A valine on an exposed strand is the landmark of this site on the target, a phosphoadenosine phosphosulphate reductase domain-containing protein, offering both a hydrophobic side chain and a free backbone edge. The binder is a nanobody. All structures and binding outcomes here are computed, not measured.

Target: MTSSPSSLRRKQGIPDPAAWLQARATARELWPDDRLDALVDRTAAEITRTIRGKRTALAWSGGKDSLALQLVAAQAGITEAVLAISELEYPAFLQWVTDYMPDGLTVVSTGQDLDWLAAHPEMLFPQGRYGTRWFTIVNHRGQERYFRDQNLDLLLLGRRHADGNYTGPKGSMIYTNSRGITRYSPLAAWPHEAVFALLERHQVVLPPCYDWPRGYQVGTGAWPARQWTTSVDHGFDEVWQIDPEVIRQAAPTLPQAADWLARTGRA

Starting nanobody: EVQLVESGGGLVQPGRSLTLSCAASGFTFGFLFMGWYRQAPGKQRELVAAIFGRTISYADSVKGRFTISRDNAKNSIYLQMNSLRPEDTALYYCAALGSGESKLYWGQGTQVTVSS

Predicted complex (target, then binder):
């Protein structure tokens, strides 16, 4: 059993996209303002108590859960945030970040670019033991760098049990890993509908990834990191639907992109 | 200190061309994003063209007419604007996001007016 599980490890298969659309459609009915206020206030109070005397920031991926976390954490006075990315992000995602990034967000790059990807072909739509490697080398590594550079005591995450995420041993919401990084997941018990109700109430503009193929399953991430692809061809088929120029502009550096374009007759 | 300085705006007739320049200084760790935005009176600011790493992106309204380019030696980006139309009239801003930076940086803007 791994000590640092990813969301992919906990899911019972590919989530049904209709379940997420249903959760969005019913969220405000299930979480009217008074019920939602009670949940938010209770969660913010827990955050305030837990972070007392601790240098704290939040991990802000731009995904729905980190956006909800941002709103709740602001009520506890936390505005410092970090986004860790590679240099292989979708242009539309980066545009969305530039349009909607909160005050207090620092964006850090872990440096993976097309030359790096060409040298690490197992990381192109990775399978098997490589399936969670992108979270390790980008999200976690960038967050750990930021944690150390800023002398943080605590990093908040938007991880939730209903989404299949690991939050700590025996379902706890807080843990310190072997490298001394303490992670706290205050939304751990939040259902999908509460997240959407909060975001809808605040008129939050979601990142474009939720409109892309398998958007709620895949979430945010670099284009070669698409989760649950069955092959390199499957991965490129999805990226083509999102942004054909990503593939065209990769082809001079990445042989697999050049080969895929030639084999499929796309240019 | 991070600075972005635009130049090249002006008054031109429809159908003509302009080149905008943006010189960047003070960035320590390179750029994740560099681009051109524009804002017409009474409208929201919109992205026109951008470079994300090696990937170039254009707004639909300018695709085929505008070309963004980068000169790494001069730490500058350019926007070649061809076949200008009255609806391209706007204040044009250079913007950049550097690795390790906590905000998007903006230039002061350069005015482009397309009018007979």
């Amino acid at each position: 059993m791994t000590s640092s599980p990813s969301s992919l490890r906990r899911k019972q298969g590919i989530p049904d996209p209709a379940a997420w659309l249903q959760a969005r459609a019913t969220a405000r009915e299930l979480w009217p303002d008074d019920r939602l206020d009670a949940l938010v206030d209770r969660t913010a109070a827990e955050i305030t108590r837990t972070i007392r005397g601790k240098r704290t920031a939040l991990a802000w991926s731009g995904g729905k859960d980190s956006l909800a976390l941002q709103l709740v954490a602001a009520q506890a006075g936390i505005t410092e945030a970090v986004l860790a990315i590679s240099e292989l992000e979708y242009p539309a995602f980066l545009q969305w970040v530039t349009d909607y990034m909160p005050d207090g967000l620092t964006v850090v790059s872990t440096g993976q670019d097309l030359d790096w990807l060409a040298a690490h072909p197992e990381m192109l739509f990775p399978q098997g033991r490589y399936g969670t490697r992108w979270f390790t080398i980008v999200n976690h590594r960038g967050q750990e760098r930021y944690f150390r550079d800023q002398n943080l005591d605590l990093l908040l995450l938007g991880r939730r049990h209903a989404d299949g995420n690991y939050t700590g041993p025996k379902g706890s919401m807080i843990y310190t890993n072997s490298r001394g990084i303490t992670r706290y997941s205050p939304l751990a018990a939040w259902p999908h509908e509460a997240v959407f109700a909060l975001l809808e109430r605040h008129q939050v503009v979601l990142p474009p990834c939720y409109d892309w193929p398998r958007g709620y399953q895949v979430g945010t991430g670099a284009w070669p990191a698409r989760q649950w692809t069955t092959s390199v061809d499957h991965g490129f088929d999805e990226v083509w639907q999102i942004d054909p120029e990503v593939i065209r502009q990769a082809a001079p550096t990445l042989p697999q992109a050049a080969d895929w374009l030639a084999r499929t007759g796309r240019a | 200190e991070v600075q972005l300085v635009e130049s090249g705006g002006g008054l031109v007739q429809p159908g003509r061309s302009l080149t905008l320049s943006c010189a960047a200084s003070g960035f320590t760790f390179g750029f994740l994003f560099m681009g051109w935005y524009r804002q017409a009176p009474g409208k929201q600011r919109e992205l026109v063209a951008a470079i994300f790493g090696r990937t170039i992106s254009y707004a639909d309204s300018v695709k085929g007419r505008f070309t963004i380019s980068r000169d790494n030696a001069k730490n500058s980006i350019y926007l070649q604007m061809n076949s200008l139309r009255p609806e391209d009239t706007a204040l044009y801003y250079c913007a950049a996001l550097g690795s390790g930076e906590s905000k998007l940086y903006w230039g002061q803007g350069t005015q482009v007016t397309v009018s007979s």

Numbering runs sequentially along each chain, without an antibody scheme. That valine, target Val107, touches binder Leu32 and Leu97 and pairs with the CDR3 backbone at Gly100 and Glu101. CDR2 lies against neighbouring target helices.

## Thr55 to Phe

Binder Thr55, in CDR2, rests against target Pro91. In this model, phenylalanine appears to leave the nanobody far better at binding, and this mutant becomes the running best. The ring reaches target Leu88, Leu114, Trp223, Val246 and Gln249, probably filling a largely hydrophobic pocket beyond threonine's reach. Binder Leu97 also picks up target Met101.

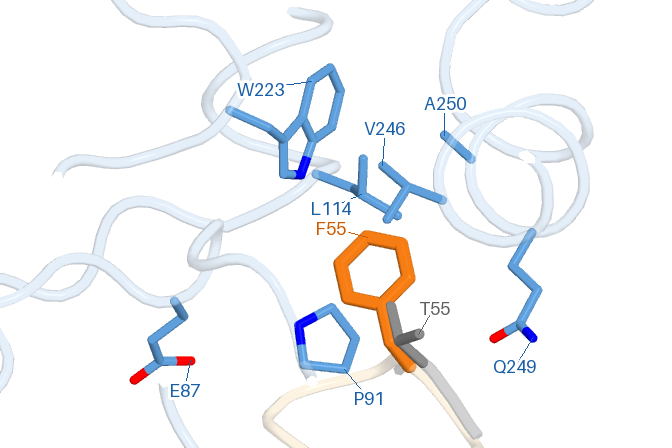
Thr55 to Phe, with the old side chain gray, the new one orange and target residues, including Leu114, Trp223 and Val246, blue. Dashes in these pictures mark polar contacts in a single prediction; only those that persist from model to model count as bonds in the text.

## Phe52 to Tyr

In CDR2, Phe52 lies across target Pro91, Leu94 and Gln95. Tyrosine registers essentially no predicted change from the running best and is not kept. It touches the same residues, so the hydroxyl seems to add little.

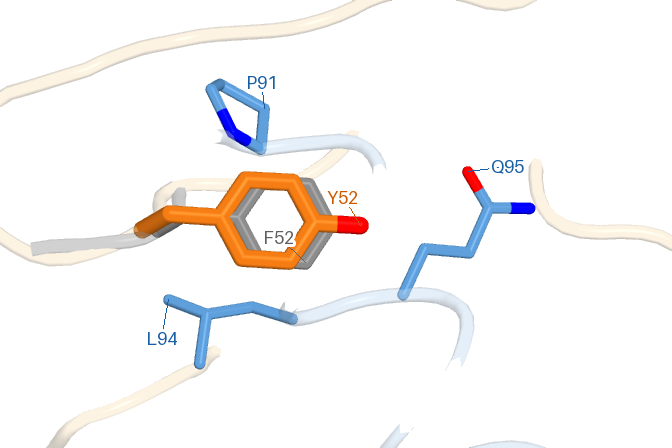
Phe52 to Tyr beside target Pro91, Leu94 and Gln95.

## Phe33 to Met

Phe33 of CDR1 covers target Thr98. Modelled in the complex, the methionine mutant is seemingly a weaker binder. The contact survives, but a flexible chain may cover that threonine less well than a flat ring.

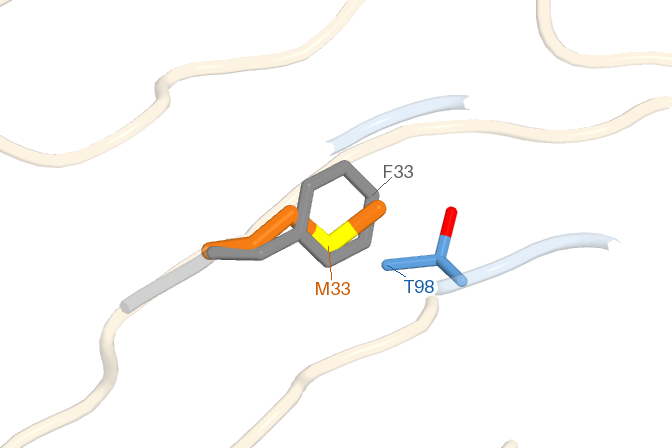
Phe33 to Met beside target Thr98.

## Leu32 to Asn

CDR1's Leu32 sits on the target strand residues Ile85 and Val107. Asparagine appears to make modelled binding far worse. No reliable pose emerges, plausibly because an amide is costly to bury against hydrocarbon.

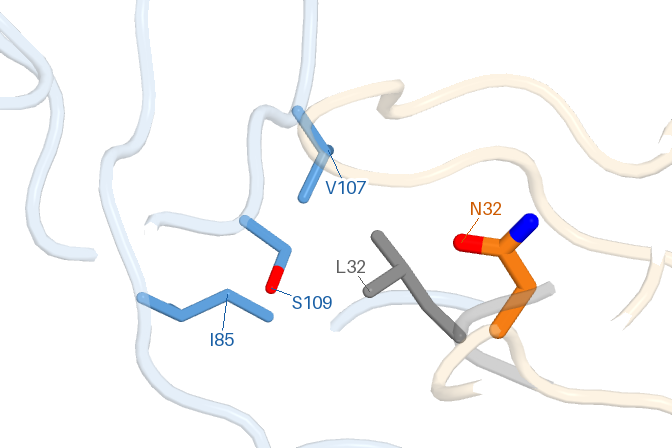
Leu32 to Asn, overlaid on the earlier pose, with target Ile85, Val107 and Ser109.

## Leu97 to Lys

Leu97, in CDR3, contacts target Met101 and Val107. With lysine, the prediction is a large regression from the running best. The nanobody cannot be placed with confidence; a charge probably suits this greasy patch poorly.

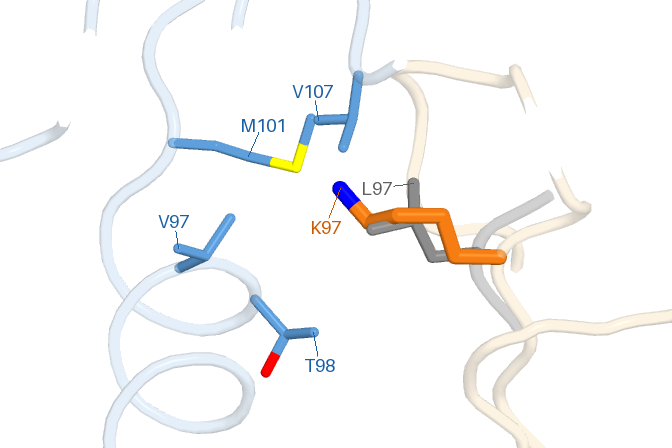
Leu97 to Lys, overlaid on the earlier pose, with target Thr98, Met101 and Val107.

## Ser102 to Pro

Ser102 of CDR3 only grazes target Met101, Leu105 and Thr106. The proline mutant, as modelled, binds about as well and is not kept. Proline still brushes the latter two. Binder Phe52 loses target Gln95, and binder Glu101 its backbone bond to Val107, apparently without net cost.

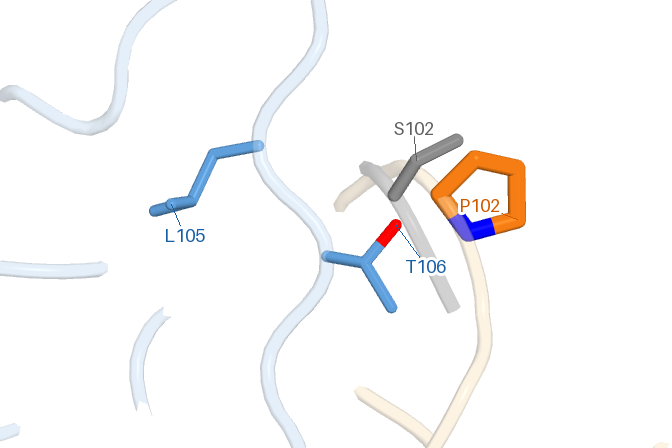
Ser102 to Pro near target Leu105 and Thr106.

## Leu32 to Phe

Binder Leu32, on target Ile85 and Val107, now becomes aromatic. In this model, that leaves the nanobody far worse at binding. The ring keeps both contacts, but binder Leu97 loses Val107, suggesting that the extra bulk crowds a shared surface.

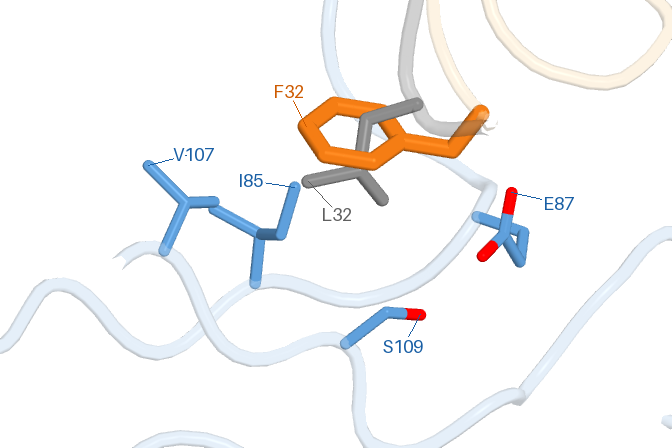
Leu32 to Phe among target Ile85, Glu87, Val107 and Ser109.

## Glu101 to Arg

CDR3's Glu101 bonds backbone to backbone with target Val107. Arginine brings a steep predicted fall from the running best. It leans on target Thr106 and the bond disappears. The proline mutant lost that bond harmlessly, so the charge reversal may matter more.

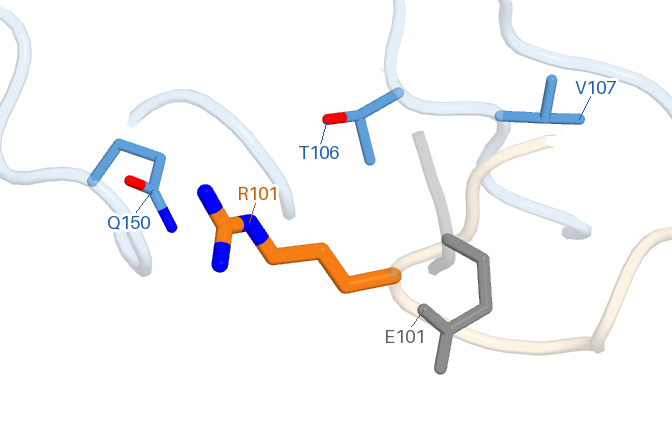
Glu101 to Arg with target Thr106, Val107 and Gln150.

## Leu104 to Trp

Leu104, late in CDR3, meets target Thr98. The tryptophan mutant is computed to be a much weaker binder. Its placement is uncertain, perhaps because the indole is too large to fit against the helix.

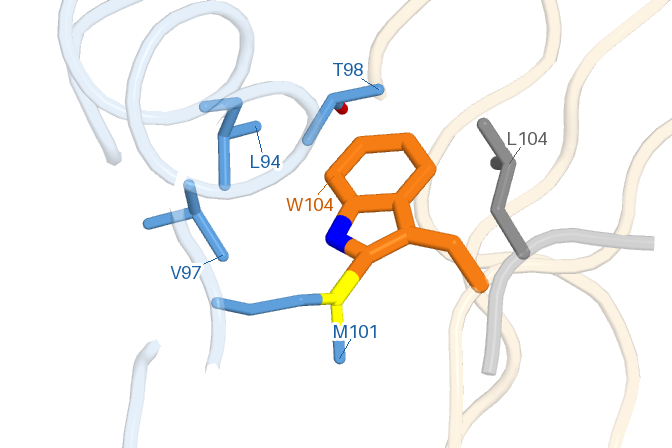
Leu104 to Trp with target Leu94, Val97, Thr98 and Met101.

## Ser102 to Thr

Binder Ser102 skims target Met101, Leu105 and Thr106. Threonine appears to worsen binding in the model. It settles more closely against Thr106, so the contacts do not explain the loss.

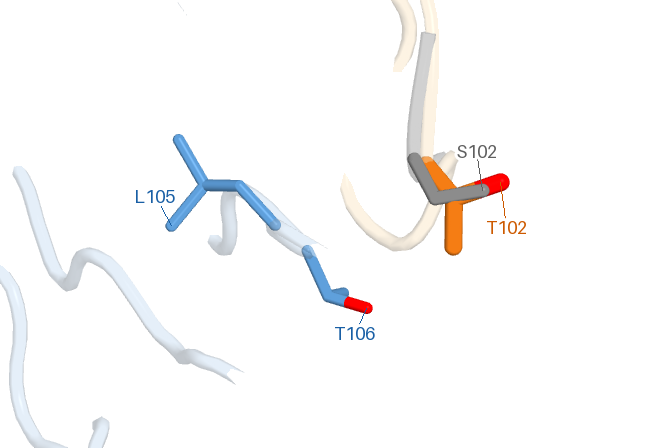
Ser102 to Thr near target Leu105 and Thr106.

## Arg54 to Tyr, Ile56 to Asn, Gly98 to Glu, Ser102 to His

In CDR2, Arg54 touches target Leu114, forms a salt bridge with Asp115 and hydrogen-bonds to Thr253, while the binder's Ile56 backbone bonds to target Gln249. In CDR3, Gly98 grazes target Val107, and Ser102 brushes target Met101, Leu105 and Thr106. Together, the mutations give a large predicted regression from the running best. No dependable pose results. Losing the salt bridge or forcing glutamate beside the valine could be responsible, but the effects cannot be separated.

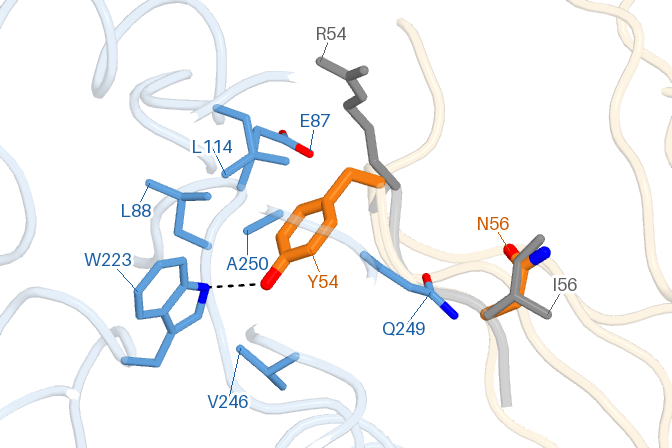
Arg54 to Tyr and Ile56 to Asn, with target residues including Leu114, Trp223 and Gln249.

## Glu101 to Leu

Binder Glu101, paired with the backbone of target Val107, here gives up its charge. Modelled with the target, the leucine mutant seems a weaker binder. The pairing holds, though binder Arg54 loses target Leu114. Taken with the arginine result, this suggests the acid itself helps, although it has no evident partner.

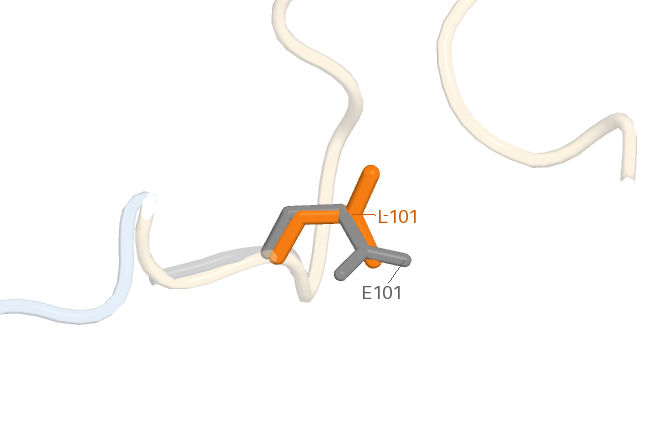
Glu101 to Leu, with no target residue near enough to draw.

## Phe29 to Gly

Phe29, in CDR1, makes no consistent contact with the target. In this model, glycine appears to improve binding, and it joins Phe55 in the running best. Glycine makes no steady contact either, so the contacts offer no explanation; the loop may simply settle more easily.

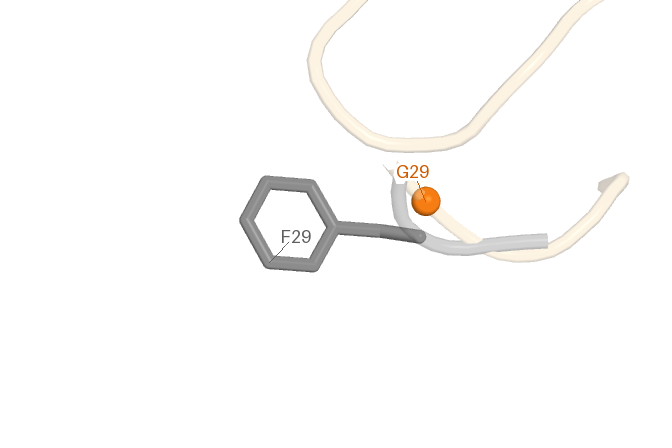
Phe29 to Gly, with no target residue close enough to show.

## Ser99 to Arg

Ser99 of CDR3 hydrogen-bonds to the backbone of target Ser109. Arginine is a predicted step down from the running best. It trades that bond for a salt bridge with target Glu87, while binder Phe52 shifts from target Pro91 and Gln95 to Glu87 and Glu89. The new ion pair presumably fails to repay the lost bond and the rearrangement.

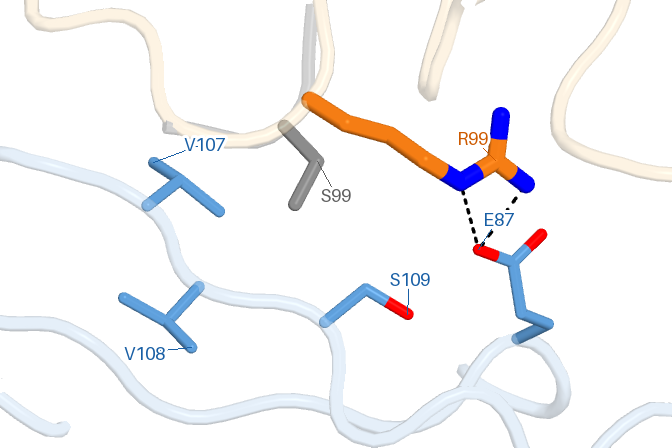
Ser99 to Arg with target Glu87, Val107, Val108 and Ser109.

## Leu32 to Phe, Phe52 to Met, Gly100 to Tyr, Ser102 to Ile

Binder Leu32 contacts target Ile85 and Val107, and binder Phe52 covers target Pro91, Leu94 and Gln95. In CDR3, Gly100 pairs with target Val107, and Ser102 lies loosely by target Met101, Leu105 and Thr106. The combined mutant is modelled as a far weaker binder, with no trustworthy pose. Phe32 was very damaging alone and may be enough to explain this; the others' shares are unknown.

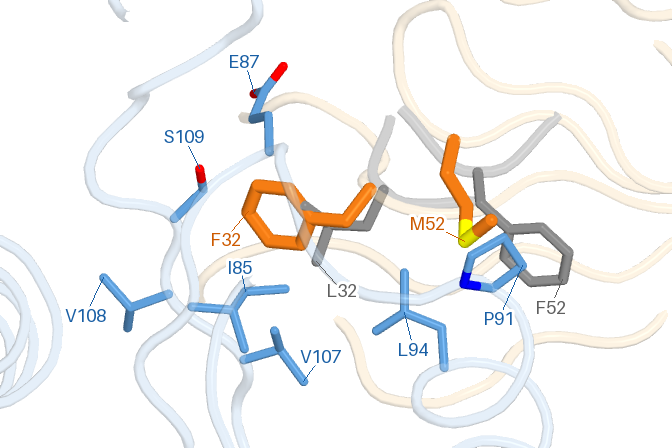
Leu32 to Phe and Phe52 to Met, with target residues including Ile85, Pro91, Leu94 and Val107.

## Met34 to Ser, Phe52 to His, Ile56 to Thr, Ser99 to Asp

Met34 of CDR1 has no stable target contact, and binder Phe52 lies on target Pro91, Leu94 and Gln95. Binder Ile56 and Ser99 hydrogen-bond to target Gln249 and Ser109, respectively. In this model, the set appears to leave the nanobody better at binding, and all four mutations enter the running best.

His52 contacts target Glu87, Glu89 and Leu94 and bonds to the Glu89 backbone. Thr56 and Asp99 preserve their predecessors' bonds, Asp99 also rests against Ser109, and binder Leu32 gains target Val108. A polar ring may suit that acidic loop, but no single mutation can be credited.

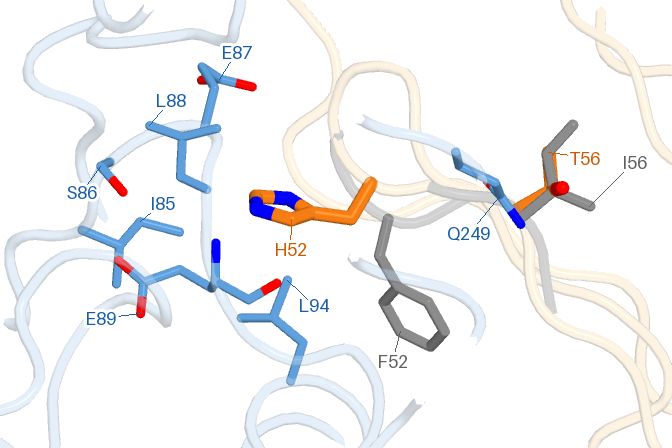
Phe52 to His and Ile56 to Thr, with target residues including Glu87, Glu89, Leu94 and Gln249.

## The resulting design

The overall best carries Phe29 to Gly, Met34 to Ser, Phe52 to His, Thr55 to Phe, Ile56 to Thr and Ser99 to Asp. It is predicted to bind far better than the start, with a confidently modelled interface.

Sequence: EVQLVESGGGLVQPGRSLTLSCAASGFTGGFLFSGWYRQAPGKQRELVAAIHGRFTSYADSVKGRFTISRDNAKNSIYLQMNSLRPEDTALYYCAALGDGESKLYWGQGTQVTVSS

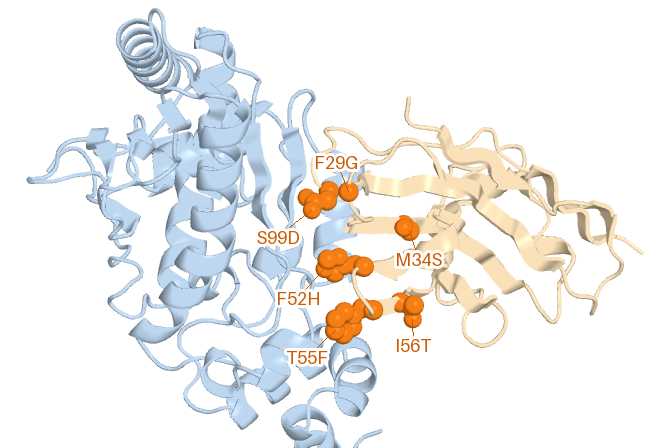
The whole complex, with the target pale blue, the binder pale orange and side chains that differ from the start as orange spheres.

The predictions favor an aromatic ring at binder position 55, in the pocket by target Trp223. They favor binder leucines at 32 and 97 around target Val107, and binder Phe33 and Leu104 over target Thr98. Around this core, the preferred binder keeps Gly100 and Glu101 along the target strand, a short polar residue at 99 facing target Ser109, and Arg54 beside target Asp115, though Gly100 and Arg54 were never changed alone. Binder position 52 accepts phenylalanine, tyrosine or, in combination, histidine, and glycine is preferred to phenylalanine at 29.

On the binder, the predictions argue against polar or charged residues at 32 and 97, larger rings at 32 and 104, methionine at 33, arginine at 99, threonine at 102 and replacing the acid at 101.